Mutations in a minibinder designed against an archaeal DUF7768 domain

The binder covered a patch of helices and an adjoining loop on an archaeal DUF7768 domain-containing protein. The helices contributed aliphatic and aromatic side chains along with a few polar ones, and the loop carried acidic residues beside an isoleucine. Every structure and every effect on binding described here was predicted by computation, and none was measured.

Target sequence: MTKLVFIAHPISGNIKDNVKNILEICKKVHTKDIIPIAPYLTAFQYLDNEIKDDKERGVQANEEFFKRKIIDELWLCGDKISKGMREEIKLSKENNIPIKFYNKELEKEL

Starting binder, 78 residues: SREAELEARLARLEVEKQALKAQVEVLERQLEDLGKDEENAEERAAIQQQIAALEAQLRPVYAAMRNIYNMLYFNIPQ

In silico complex, binder last:
């Protein structure tokens, strides 16, 4: 059974390193049994969080992935739990999506 | 190098963005200080119009910055 896994990772701050690391994680974990997704990477390329309507669209789009229950697991990645990741944690709990720590050190931040 | 040139352009756009946002913040504080009393409705509308004009100037700055982000961080051609 193939799992669809949401890769939760910081993006703001050092954007170059964050995008590179997200893609490296995705390539590493993508197998016939695991399909990683990071929809915010696509949205980041055409939505500006500084524009109110764009931010609202981005938030609504992100929520739909969790509400439709197509995500089998949320994987917490990166070196910290960002504000955006905290929203994804909240959405996962609300929609009964299991949360896994790809980086075990992040468990200390919850 | 092309990367260095894009980073320099991004830095200049960041300065322009911050200058415009600082002006918006001053006007937003003035709007907050006025409150919602009806006798100040014309002054509130004038301040809101000034904010809208500054936000209109910010939009091409945001778009230019996003284009550079895509070239630098997502390897998308210009």
């Amino acid at each position: 059974m193939t799992k669809l896994v949401f890769i939760a990772h910081p993006i703001s701050g050092n954007i170059k390193d964050n995008v590179k690391n997200i893609l490296e994680i995705c390539k590493k974990v993508h197998t016939k049994d695991i399909i990683p997704i990071a929809p915010y990477l696509t949205a980041f390329q055409y939505l500006d969080n500084e524009i109110k309507d764009d931010k609202e669209r981005g938030v609504q789009a992100n929520e739909e992935f969790f509400k439709r229950k197509i995500i089998d697991e949320l994987w917490l990645c990166g070196d910290k739990i960002s504000k955006g990741m905290r929203e994804e944690i909240k959405l996962s709990k609300e929609n009964n999506i299991p949360i896994k720590f790809y980086n075990k050190e992040l468990e200390k931040e919850l | 190098s092309r990367e260095a040139e894009l980073e320099a352009r991004l830095a200049r756009l960041e300065v322009e963005k911050q200058a415009l946002k600082a002006q918006v913040e001053v006007l937003e504080r003035q709007l907050e200080d006025l409150g919602k009393d009806e006798e100040n409705a014309e002054e509130r509308a004038a301040i809101q119009q000034q904010i809208a004009a500054l936000e209109a100037q910010l939009r091409p700055v945001y778009a230019a910055m996003r284009n550079i982000y895509n070239m630098l961080y997502f390897n998308i051609p210009q």

In the starting model, the binder's first helix formed salt bridges from E3 to target K16 and from K17 and K21 to target E50. Its second helix laid Y62, R66, Y69, N70, Y73 and F74 along the patch, with N70 hydrogen-bonded to the backbone of target Q45. Each variant was made from the running best and compared with it. Mutations always refer to binder residues.

1. F74L replaced a phenylalanine in the second helix that rested against target V19, L41, F44 and Q45. The variant was inferior by the score and was not carried forward. It could not be placed reliably on the target. Leucine is hydrophobic but smaller and lacks a flat ring, so it probably filled this largely nonpolar site less well.

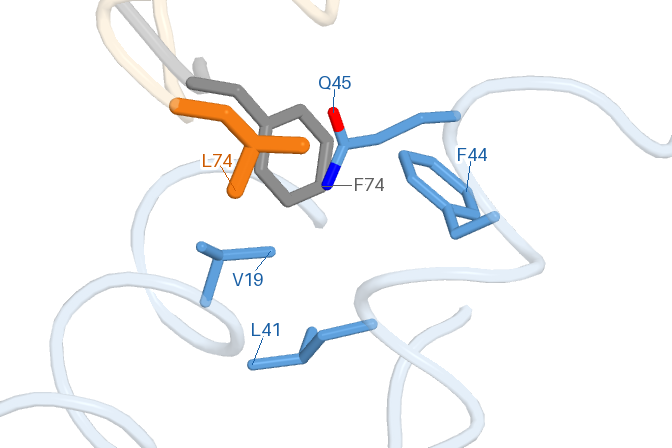
F74L is shown with target V19, L41, F44 and Q45, with the old side chain in gray, the new one in orange and target residues in blue. The close-ups each come from a single predicted structure, whose polar contacts are dashed; a bond that most other predictions lack is treated as absent in the text.

2. E32K+Q48K put a lysine in each helix, at positions that had no persistent contact with the target. The score was essentially unchanged, and the starting design remained the running best. Neither lysine found a partner, which suggested that the added positive charge lay too far from the interface to matter.

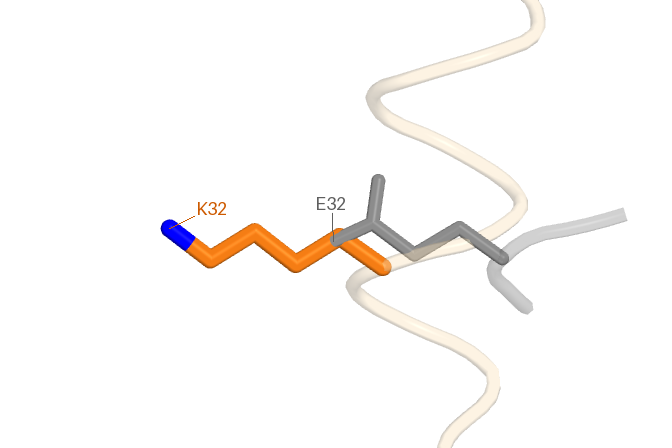
E32K is shown, with no target residue near enough to draw.

3. F74L+I76L combined the leucine at position 74, where phenylalanine met target V19, L41, F44 and Q45, with a change to a tail residue that only grazed target Q45. The pair was predicted to weaken binding and was dropped. Again no dependable binding geometry emerged. F74L alone had been enough to do this, and I76L evidently did not compensate.

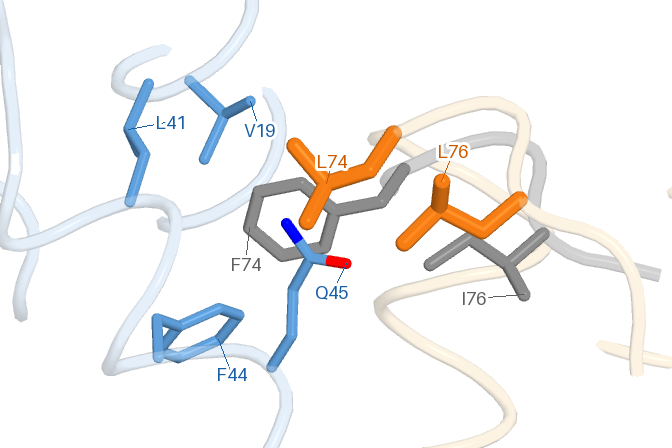
F74L+I76L is shown with target V19, L41, F44 and Q45.

4. E14K+A46R introduced basic side chains into the first and second helices, replacing residues that did not engage the target. Predicted binding stayed about level, and the variant was not kept. The new side chains also made no lasting contact, so these positions appeared tolerant of positive charge.

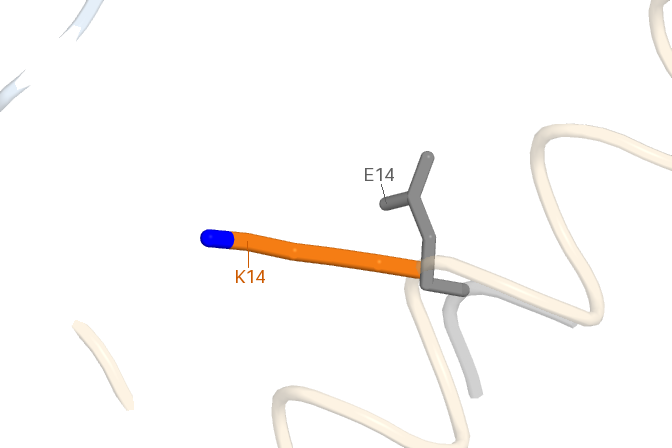
E14K is shown without target residues, none being close enough.

5. K36D+E38P altered the loop joining the binder's helices, where neither original residue had a steady target partner. The variant was comparable by the score, leaving the running best as it was. Both replacements stayed clear of the target, and the loop seemed to accommodate a charge reversal and a rigid proline.

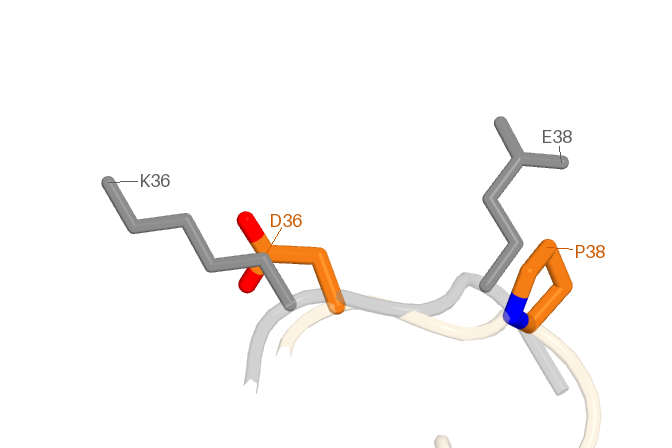
K36D+E38P is shown, with no target residue within drawing range.

6. Y62F+Y69F removed the hydroxyl groups from two tyrosines in the second helix. Y62 lay against target E50 and I51, and Y69 against target I15. This variant was inferior by the score and was set aside. Its position on the target was uncertain. A polar tip may be useful beside the acidic loop, but neither tyrosine had shown a hydrogen bond, and the effect could not be assigned to either mutation.

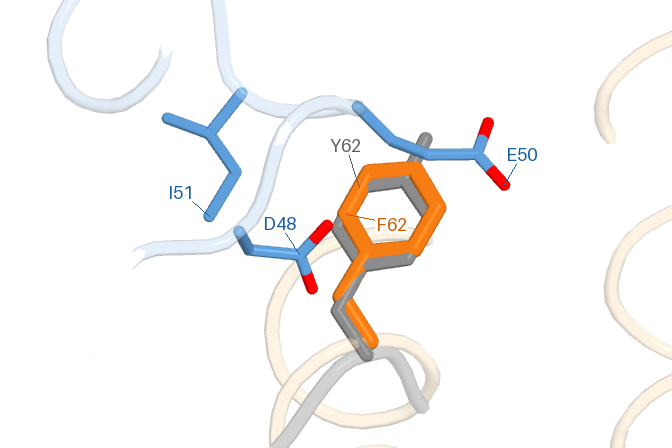
Y62F is shown with target D48, E50 and I51.

7. K17V+R66E changed two basic residues. K17 formed a salt bridge with target E50, while R66 lay along target Q45, Y46 and D48 and paired with the charge of D48. Binding was predicted to weaken, so the starting design was retained. The model did not settle on a credible complex. Valine cannot form a salt bridge and glutamate would be expected to repel D48, so either mutation, or both, could have been responsible.

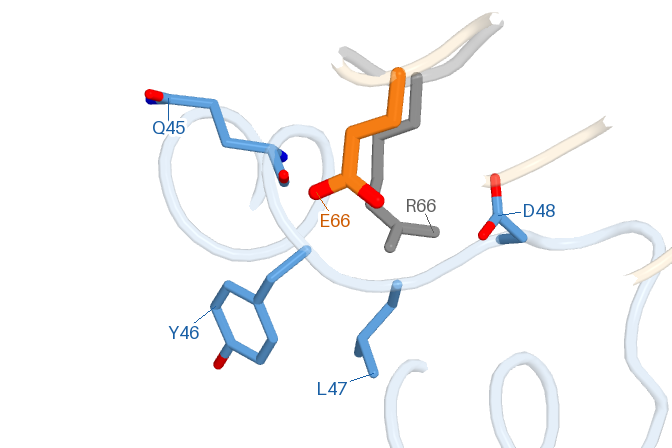
R66E is shown with target Q45, Y46, L47 and D48, with the variant laid onto the earlier design's pose.

8. K21E+R59K reversed the charge of a first-helix lysine that paired with target E50 and shortened a second-helix arginine that brushed target I51. The combination was inferior by the score and was discarded. No trustworthy placement was obtained. Repulsion between the new glutamate and E50 was a plausible cause, although the milder R59K was not tested separately.

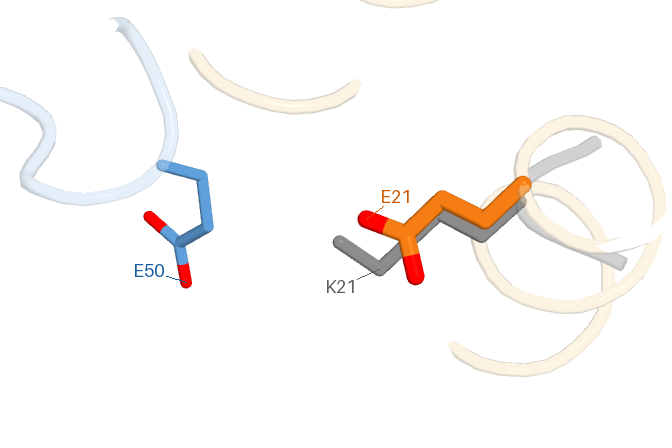
K21E is shown with target E50.

9. Y69R exchanged the second-helix tyrosine that touched target I15 for an arginine. The mutation was predicted to strengthen binding, and the variant became the running best. R69 lay against target F44 instead of I15. Arginine's long chain and flat, charged end can sit favorably on an aromatic ring, which may explain why it suited this position better.

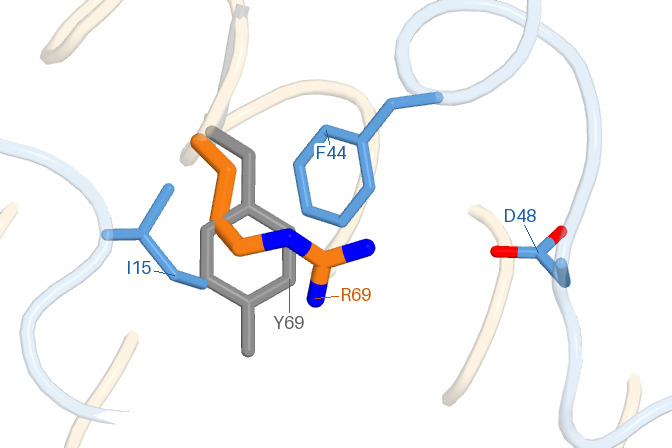
Y69R is shown with target I15, F44 and D48.

10. Q48E placed a negative charge in the second helix, where the glutamine had no regular contact with the target. The score hardly moved, and the mutation was not adopted here. The glutamate was equally uninvolved, consistent with a position outside the interface.

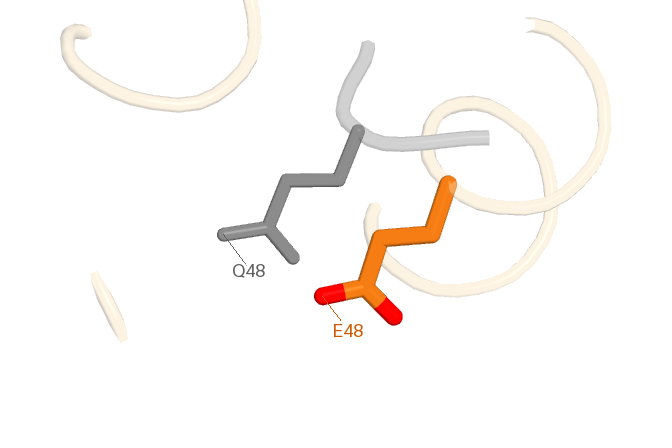
Q48E is shown, with no target residue close enough to include.

11. F74G removed the whole side chain that nestled among target V19, L41, F44 and Q45. The variant was far inferior by the score and was rejected. It had no well-defined place on the target. Glycine would leave the nonpolar site empty and could also loosen the end of the helix. Together with F74L, this pointed to a need for a large hydrophobic group here.

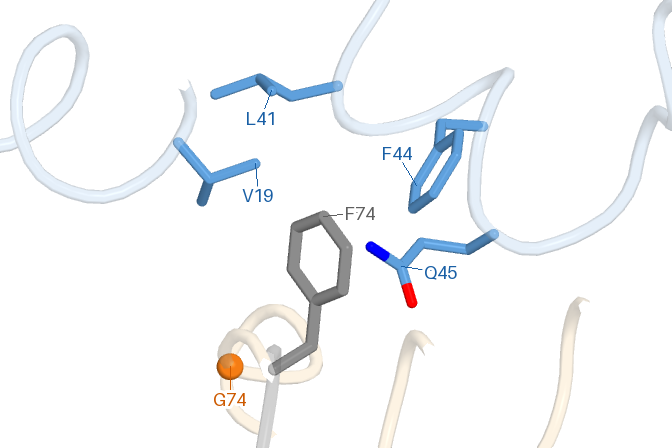
F74G is shown with target V19, L41, F44 and Q45.

12. Q48E+E55D changed two second-helix residues, neither of which consistently reached the target. Predicted binding was much the same, so the Y69R design remained the running best. Neither replacement gained a contact, and shortening the acidic side chain at position 55 had no evident effect in this setting.

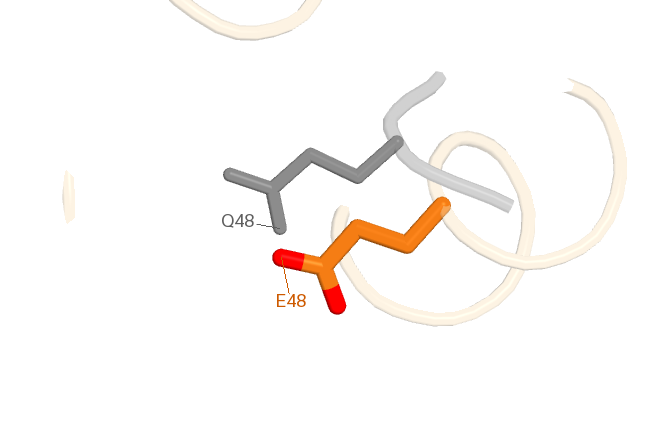
Q48E is shown with no target residue in range.

13. E55D+L58G paired the same shortening with removal of a nearby leucine side chain, which likewise had no stable target contact. The variant was superior by the score, and both mutations were carried forward. Neither new residue engaged the target, but contacts shifted elsewhere. Binder K17 now packed against target E50, R59 against I51 and Y62 against D48, while K21 lost its salt bridge to E50. Removing bulk may have let the helices settle differently against the target loop. The earlier neutral result with E55D hinted at a role for L58G, but the glycine was never tested alone.

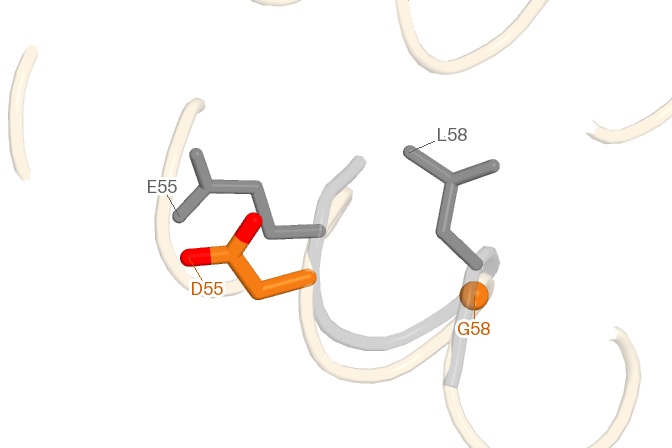
E55D+L58G is shown, with no target residue near enough to appear.

14. A19P+Q48E altered one position in each helix, both without sustained target contact. The pair was predicted to strengthen binding and was taken into the running best. The new residues remained off the interface, but binder D55 now lay against target I51 and hydrogen-bonded to the backbone of target K52. Proline tends to bend a helix and might have adjusted the fit. That explanation was tentative, because A19P was not isolated and Q48E had been neutral only in an earlier design.

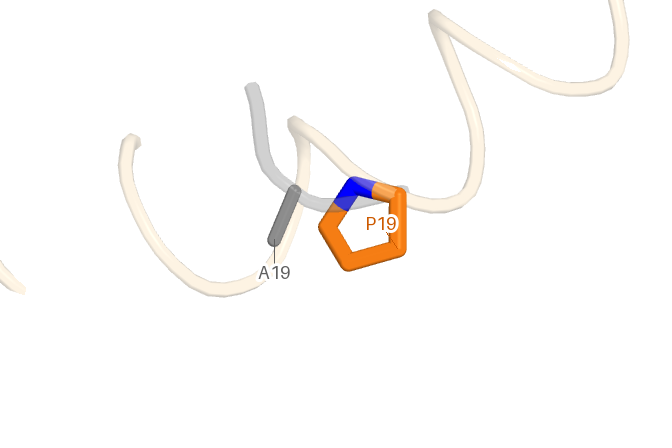
A19P is shown, with no target residue lying close enough to draw.

15. K17Y+Y62K swapped residue types between two positions facing the target loop. K17 packed against target E50 and formed a salt bridge with it, and Y62 covered target D48, E50 and I51. Binding was predicted to weaken greatly, and the running best was left unchanged. Y17 only skimmed E50 and I51, whereas K62 kept the tyrosine's neighbors and added a salt bridge to E50. Binder K21 regained E50 and R59 paired with target D54, but R69 lost its contact with target F44. The new salt bridges apparently could not make up for the loss of K17, the ring at position 62, the F44 contact, or some combination of these.

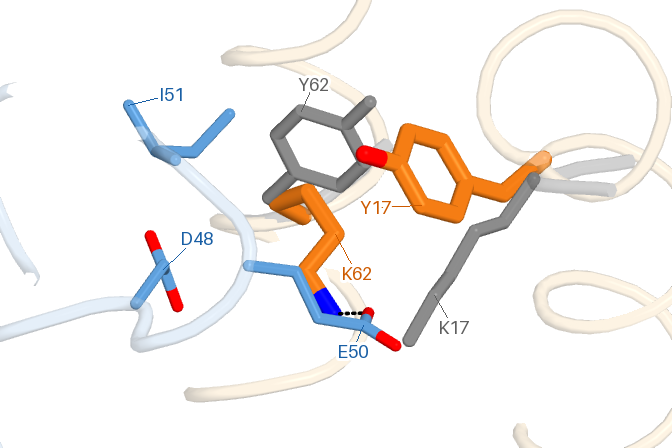
K17Y+Y62K is shown with target D48, E50 and I51.

16. K21R+A56E replaced a first-helix lysine, which no longer held target E50 steadily, and a second-helix alanine with no lasting target contact. By the score the variant was superior, and it became the running best. R21 lay against E50 and hydrogen-bonded to its backbone, while E56 found no partner. Arginine's greater reach and additional hydrogen-bond donors offered the likelier explanation, although the two mutations were not separated.

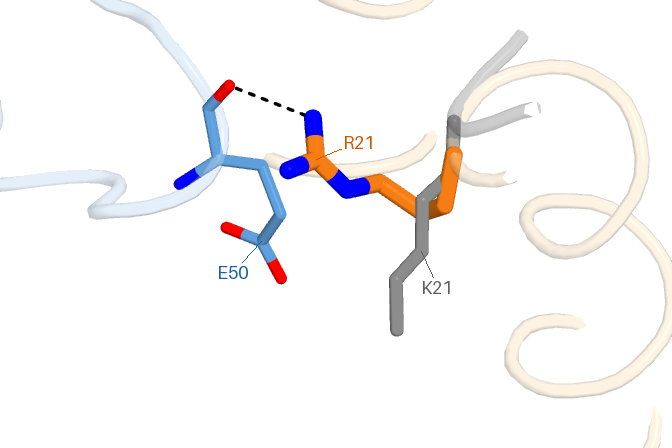
K21R is shown with target E50.

The best design overall carried A19P+K21R+Q48E+E55D+A56E+L58G+Y69R. It was far superior to the starting design by the score, and its interface was predicted with confidence.

Final binder: SREAELEARLARLEVEKQPLRAQVEVLERQLEDLGKDEENAEERAAIEQQIAALDEQGRPVYAAMRNIRNMLYFNIPQ

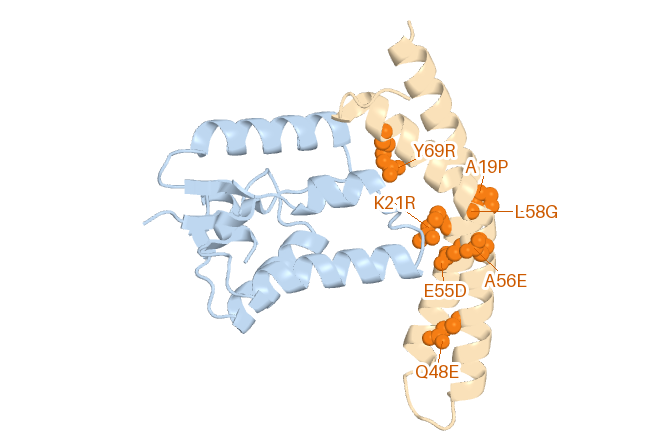
The final complex is shown with the target in pale blue, the binder in pale orange and side chains that differ from the start as orange spheres.

On the target's helical face, the predictions favored a large aromatic side chain at binder position 74, set among target V19, L41, F44 and Q45, and arginine over tyrosine at position 69, beside target F44. Binder E3, N70 and Y73 kept their contacts with target K16, Q45 and I15, but their importance was not tested.

Along the target's acidic loop, the predictions favored basic binder residues, with K17 and R21 at target E50 and R66 at target D48. Binder Y62 spanned target D48, E50 and I51, and D55 and R59 extended the contact over I51. Most of this evidence came from paired mutations, as did the indirect gains in variants containing L58G or A19P.

The predictions argued against shrinking F74, placing acidic residues opposite the acidic loop, or replacing K17 or Y62, even when new salt bridges appeared in exchange. Charge changes away from the interface generally made little difference to predicted binding.